The starting design was a 63-residue minibinder that lay with its first and third helices against its target, an HTH marR-type domain-containing protein. All structures and effects described here were computed, with nothing measured in a lab.

Target sequence: MMIDIEIREILEADIAFHSKFGMNFIRPEAKIMFLLKQNGPLSIKETMSFLDLSYRGFYILMRRMIEKGHVYVKADDSDGRVKRLVLAESIMDCS

Starting design: KKPPASPKEYFKQFAPILAKVAGMSIRELEYLLEIFESGDGSEEAFEEIQDIIWEAILKFFAA

The predicted pose of the binder on its target:
């Protein structure tokens, strides 16, 4: 509850920083992690819609996160075409 | 609150919020600010800052 407001504030601050100085201090990977923590598993389309990234930029990022074991893709039970991003168990086990 | 004139001043305004969101300790925040203060503003110097923040976020999500 309280963390949702701070997450929004820091994400907005990062956008403003990038707009002003051409750099980010929060990686887009972190934005994806925050979204999945807040909302649970999200479809790839939903996740992409929350980010200001191109399709190419998003897919490069997603592939890297999967490769590093931060997230994985799960097929939806009702429609195998729908893929959802899920926070990886390895992130949870590192606690 | 005056508009920030530089990346360093801007970062100092938001660093406490970032530390809260990322679950950073005071020591981690101080180290991050020290690197940012001593840096030359290059992309390479800023990449180290991004990595420190990212590692803190990963640890925060594990909690």
């Amino acid at each position: 509850m309280m963390i949702d407001i701070e997450i929004r504030e820091i994400l907005e601050a990062d956008i403003a920083f990038h707009s002003k100085f051409g750099m980010n201090f929060i990686r887009p990977e972190a934005k994806i992690m925050f979204l999945l923590k807040q909302n649970g598993p999200l479809s790839i389309k939903e996740t992409m819609s929350f980010l200001d990234l191109s399709y190419r930029g998003f897919y490069i990022l997603m592939r890297r996160m999967i490769e590093k074991g931060h997230v994985y893709v799960k097929a939806d039970d009702s429609d195998g075409r729908v893929k959802r991003l899920v926070l990886a168990e390895s992130i949870m086990d590192c606690s | 609150k005056k508009p920030p004139a530089s990346p360093k001043e801007y970062f100092k305004q938001f660093a406490p919020i970032l530390a809260k969101v990322a679950g950073m300790s005071i020591r981690e925040l101080e180290y991050l600010l020290e690197i940012f203060e001593s840096g030359d503003g290059s992309e390479e110097a800023f990449e180290e800052i991004q990595d420190i923040i990212w590692e803190a976020i990963l640890k925060f999500f594990a909690a």

Along binder helix 1, Pro7, Tyr10 and Phe11 covered the target's Phe17, Phe21 and Phe25, while Phe14, Ile17, Leu18 and Val21 followed the target helix bearing Glu6, Ile10 and Ala13. On binder helix 3, Phe46, Gln50 and Asp51 met the target loop from Met23 to Arg27. Binder Trp54, Ile57, Leu58 and Phe61 gathered around target Ala30, Met33 and Phe34. This design was the first template, meaning the best design so far, from which each mutant was made.

The predicted affinity conferred by F11L/I17W/A62H roughly equalled that of the template. Binder Leu11 kept the contact with target Phe25 and added Phe17, while Trp17 stayed on target Ile10 and reached Glu6. Binder position 62 only grazed the target with either side chain. The new contacts brought no clear net benefit, and the template was kept.

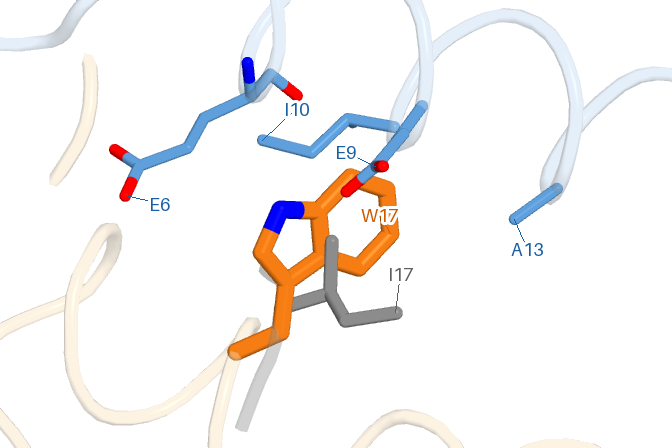
I17W beside target Glu6, Glu9, Ile10 and Ala13, with the old side chain gray, the new one orange and target residues blue. Here and below, any dashes link polar atoms that lie close in one sampled model; a bond that most other predictions lack is treated as absent in the text.

Carrying Q50R/W54H, the modelled complex appeared about as stable as the template, which stayed in place. Like the glutamine before it, binder Arg50 hydrogen-bonded to the backbone of target Asn24, but it brought a positive charge near target Arg27. The binder's smaller His54 held target Arg27, Glu29 and Ala30 while losing Met33 and His70. An even result from a pair can mean two neutral mutations or two that cancel.

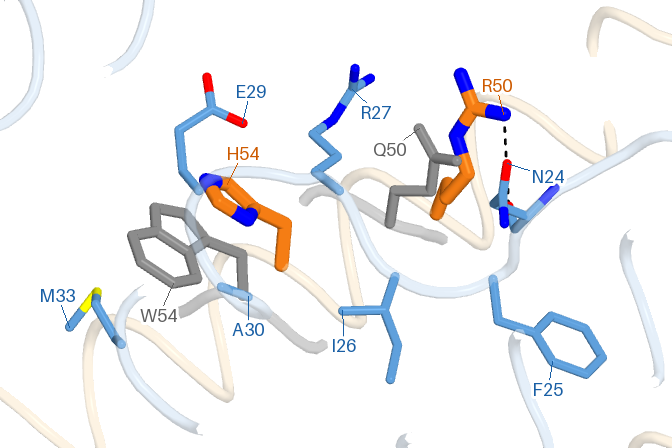
Q50R and W54H with target Asn24 through Arg27, Glu29, Ala30 and Met33.

With Y10W/F46Y/I57Y/F61L, the binder underperformed the template in the prediction. Binder Tyr10 had hydrogen-bonded to the backbone of target Ala13, Phe46 had lain along the target loop, and Ile57 and Phe61 had shared target Phe34. The mutant could not be placed reliably, so crowding by the larger side chains is only a possible explanation.

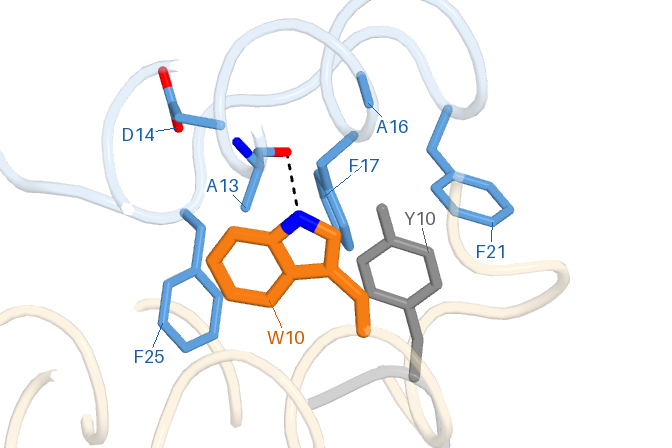
Y10W among target Ala13, Ala16, Phe17, Phe21 and Phe25.

The F46I/E55P variant was predicted to bind more strongly and became the template. Binder Phe46 had touched target Phe17, Met23, Asn24 and Phe25, whereas Ile46 met only Met23. Binder Pro55 brushed target Asp93 and Ser95, where the glutamate had made no lasting contact. Elsewhere, binder Ile17 gained target Glu9, and binder Phe61 gained target Leu87. The local contacts do not explain the gain, though a smaller side chain and a helix-bending proline may have let the binder settle differently.

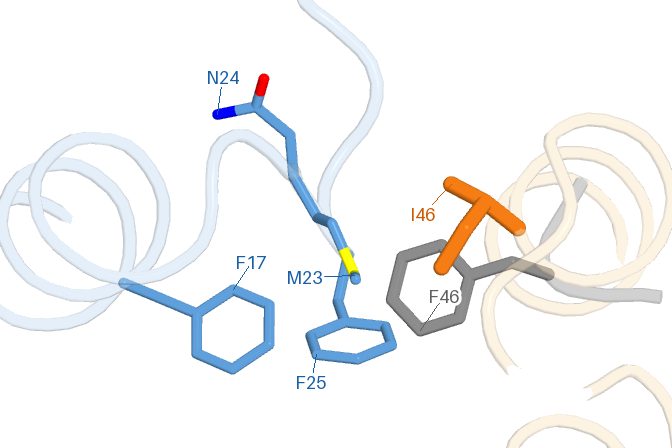
F46I next to target Phe17, Met23, Asn24 and Phe25.

The computed affinity conferred by I17P/L58D/K59H trailed far behind that of the template. Binder Ile17 had rested on target Glu6, Glu9 and Ile10, Leu58 on target Met33 and His70, and Lys59 on target Asp93. No trustworthy arrangement emerged for the mutant. Proline may have distorted helix 1, and aspartate would have put a charge where a nonpolar side chain had fitted.

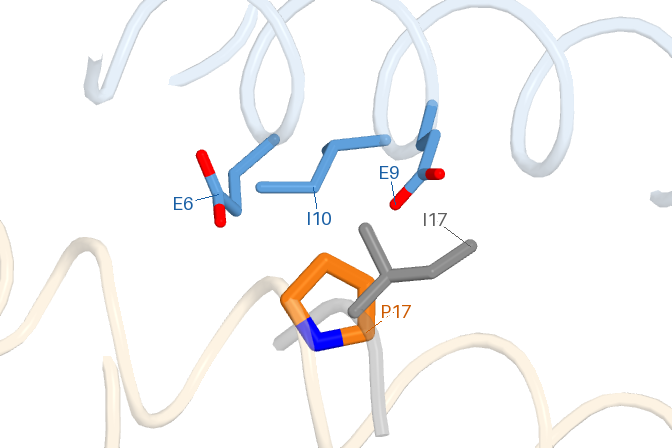
I17P facing target Glu6, Glu9 and Ile10.

Carrying F14R/I17M/I46L/D51Y, the complex appeared much less stable than the template in the model, and its geometry was uncertain. Binder Phe14 had sat among target Ile10, Ala13 and Ile26, nonpolar surroundings likely to suit arginine poorly. Tyrosine also could not replace the salt bridge between binder Asp51 and target Arg27. Neither effect could be separated from the milder mutations at 17 and 46.

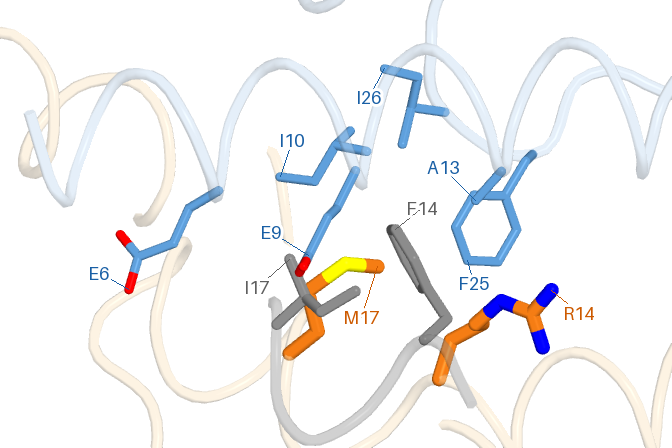
F14R and I17M with target Glu6, Glu9, Ile10, Ala13, Phe25 and Ile26.

When D51E/L58M/K59A was assessed, the binder was predicted to outperform the template, and all three mutations were carried forward. Binder Glu51 preserved the salt bridge to target Arg27. Binder Met58 kept target Met33 and His70 and extended to Cys94, suggesting that a flexible nonpolar chain suited this patch. The gain came even though binder position 59 let go of target Asp93 and binder Trp54 lost target Met33.

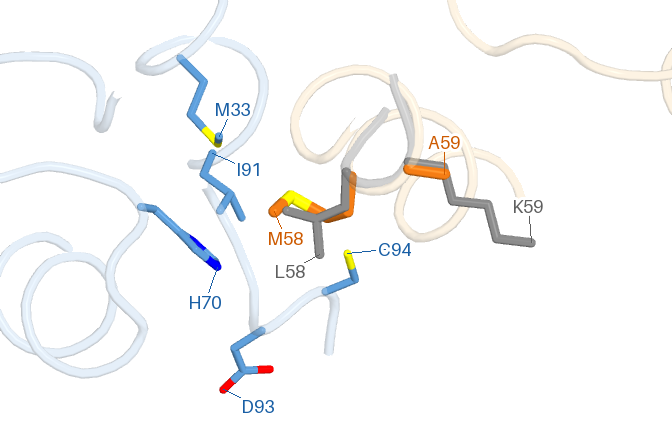
L58M and K59A near target Met33, His70, Ile91, Asp93 and Cys94.

The W54H/I57T variant was predicted to bind far less strongly. Binder Trp54 had spanned target Arg27, Glu29 and Ala30, and Ile57 had nestled against target Ile26, Ala30 and Phe34. The mutant had no dependable placement, but making both neighbours smaller and more polar plausibly stripped helix 3 of too much packing surface.

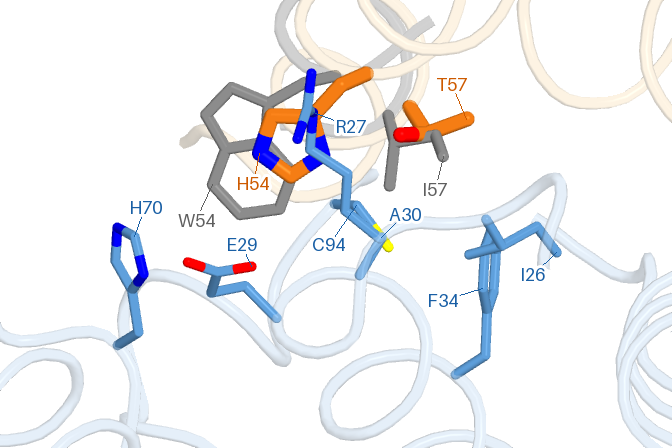
W54H and I57T with target Ile26, Arg27, Glu29, Ala30 and Phe34.

The affinity expected from L18F/V21S/A62T fell well below that of the template. Binder Leu18 had contacted target Ile10 and Phe25, and Val21 had contacted target Glu6, Ile10 and Phe34, while Ala62 lay at the fringe. Phenylalanine may have been too bulky or serine too polar, although the model gave no reliable complex in which to check.

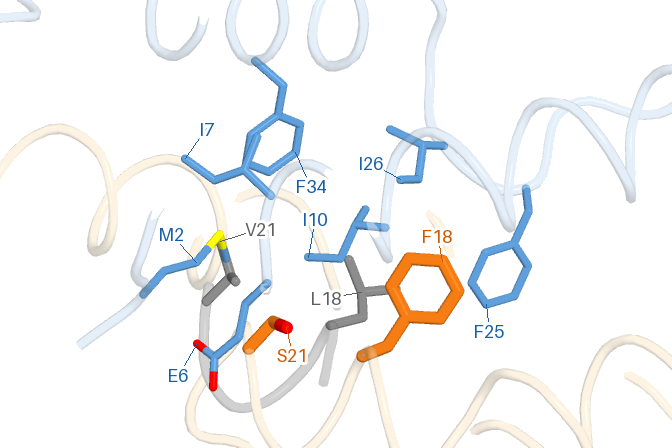
L18F and V21S beside target Glu6, Ile7, Ile10, Phe25, Ile26 and Phe34.

Carrying P7M/I17K/A22T/Q50R, the modelled complex appeared more stable, and this mutant became the template. Binder Met7 and Arg50 kept their predecessors' partners, including the hydrogen bond from position 50 to the backbone of target Asn24. Binder Lys17 touched only target Glu9, a suitable neighbour for a positive charge, and Thr22 stayed off the target. Binder Tyr10, Val21 and Glu43 gained target Lys20, Ile3 and Met23, respectively, while binder Pro4 lost its backbone hydrogen bond to target Lys20. No single mutation could be credited.

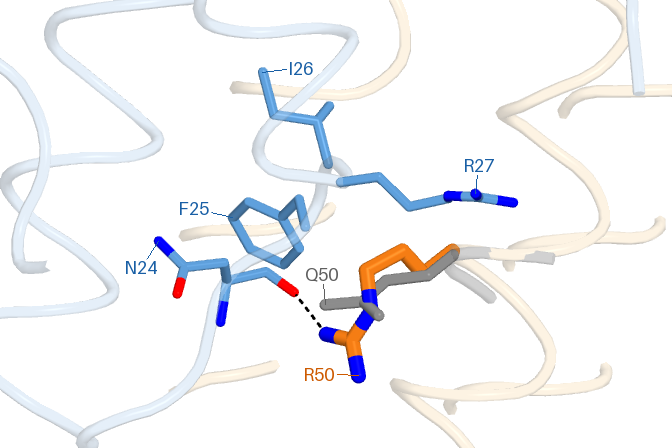
Q50R against target Asn24, Phe25, Ile26 and Arg27.

With Y10T/R50L/F60I, the binder was computed to underperform the template by a wide margin, and its position became uncertain. Binder Tyr10 had covered target Ala16, Phe17, Lys20 and Phe21, and Phe60 had met target Phe34. The mutant gave up both rings along with a side chain able to hydrogen-bond to target Asn24, and any of these losses could have mattered.

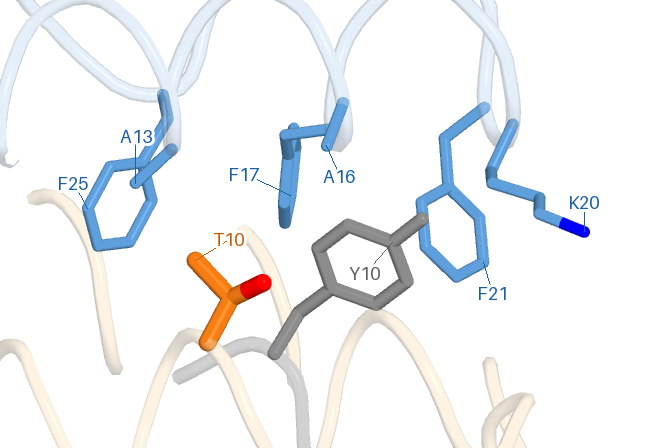
Y10T among target Ala13, Ala16, Phe17, Lys20 and Phe21.

The A5Y/Y10V/F14Y/K17F variant was expected to bind much less strongly, and no convincing complex was found. Binder position 10 again lost its ring, while Tyr14 added a hydroxyl where phenylalanine had met target Ile10, Phe25 and Ile26. Binder Lys17 had lain against target Glu9, and Ala5 had only skimmed the target. The result fitted a need for tyrosine at binder position 10 without isolating it.

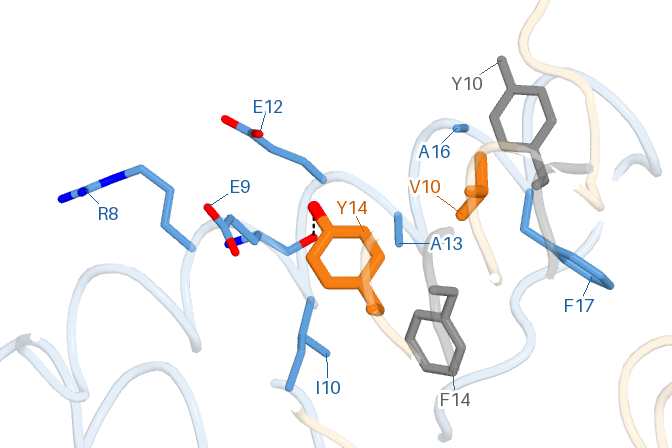
Y10V and F14Y along target Glu9, Ile10, Ala13, Ala16 and Phe17.

The predicted affinity conferred by F14V/V21A trailed that of the template. Binder Val21 had reached target Ile3, Glu6, Ile7, Ile10 and Phe34, but alanine merely brushed Glu6 and Ile10. Binder Val14 kept target Phe25 and gained Ala13 while losing Ile10 and Ile26. Binder Tyr10 recovered a hydrogen bond to the backbone of target Ala13, apparently too little to offset the thinner nonpolar packing.

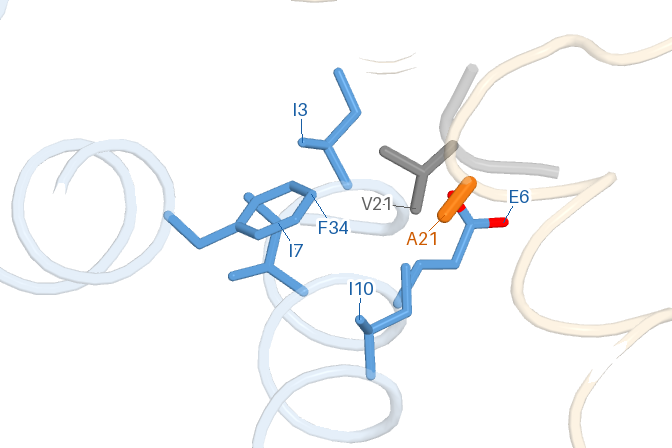
V21A with target Ile3, Glu6, Ile7, Ile10 and Phe34.

Carrying R50Q/M58Q, the computed complex appeared far less stable than the template. Binder Gln50 still hydrogen-bonded to target Asn24 and touched Phe25, but no longer lay against Ile26 or Arg27. Binder Gln58 lost target Met33 and Cys94 and scarcely reached His70, and the hydrogen bond from binder Trp54 to the backbone of target Ser95 vanished. Since earlier templates had tolerated Gln50, the polar residue at 58 seemed the likelier cause, though both may have contributed.

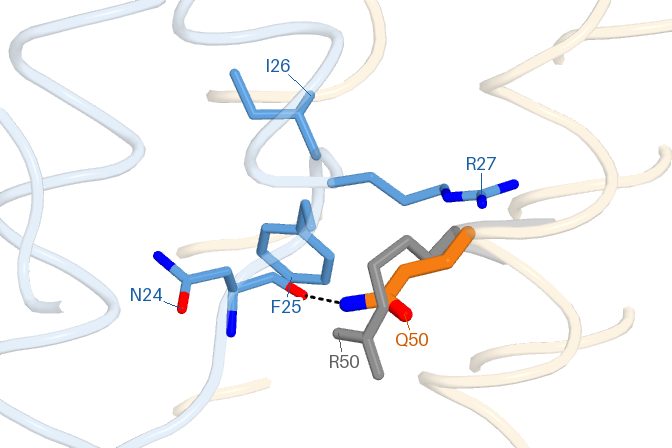
R50Q beside target Asn24, Phe25, Ile26 and Arg27.

Assessed with P16E/E43R, the binder outperformed the template in the prediction and replaced it. Binder position 16 made no lasting target contact before or after, and Arg43 touched target Met23 as the glutamate had. Binder Ile46 gained target Phe17 and Phe60 gained target Ile7, but binder Phe14 and Leu18 left target Ile10, and binder Lys20 lost its salt bridge to target Glu6. These exchanges offer no clear explanation; removing a proline may have steadied helix 1.

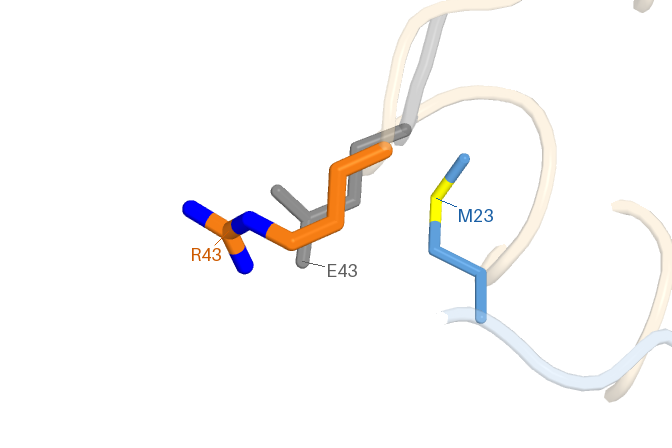
E43R next to target Met23.

The F11L/W54H variant was predicted to bind far less strongly. Binder Leu11 still met target Phe25, but His54 retained only target Arg27, giving up Glu29, Ala30 and the hydrogen bond to Ser95. Binder Phe60 also slipped off target Ile3 and Ile7. The contacts pointed to the lost tryptophan. Histidine had been tolerated alongside Q50R in the starting design, where it still reached target Glu29 and Ala30, so its cost probably depended on the surrounding sequence.

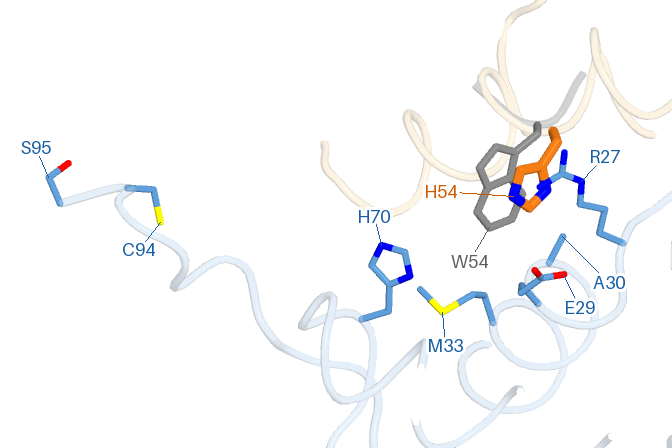
W54H with target Arg27, Glu29, Ala30, Met33, His70 and Ser95.

The best design overall carried P7M/P16E/I17K/A22T/E43R/F46I/Q50R/D51E/E55P/L58M/K59A. It was predicted to bind far better than the starting design, with a confidently modelled interface.

Final design: KKPPASMKEYFKQFAEKLAKVTGMSIRELEYLLEIFESGDGSREAIEEIREIIWPAIMAFFAA

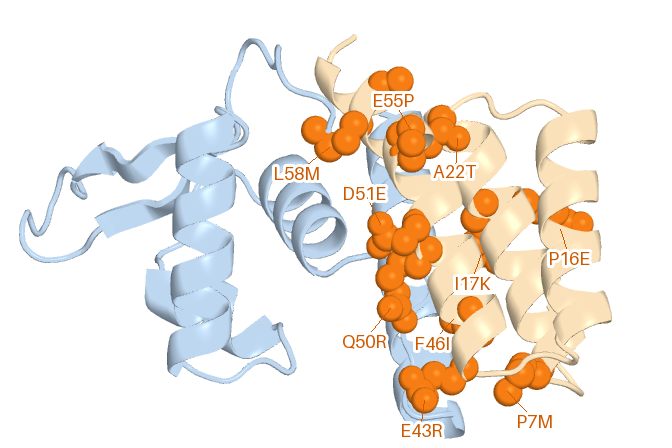
The whole final complex, with the target pale blue, the binder pale orange and side chains that differ from the start as orange spheres.

For this target, the predictions favored two largely nonpolar helix faces with a few polar anchors. On binder helix 1, that meant tyrosine at 10 against target Phe17 and Phe21, phenylalanine at 14 against target Phe25 and Ile26, and valine at 21 near target Ile3 and Ile10. On helix 3, it meant tryptophan at 54 across target Arg27, Glu29 and Ala30, with binder Ile57, Met58, Phe60 and Phe61 around target Met33 and Phe34. At the target loop, the favored designs had a hydrogen-bond donor at binder position 50 for target Asn24 and an acidic residue at 51 for target Arg27, while isoleucine sufficed at 46.

Binder positions at or beyond the rim, such as 16, 22, 55 and 59, accepted change. The predictions disfavored mutants that shrank binder positions 10, 14 or 21, placed polar or charged groups at 14, 21, 57 or 58, put proline at 17, or replaced Trp54 in the later templates. Because every mutant combined mutations, these preferences remain inferences about each position.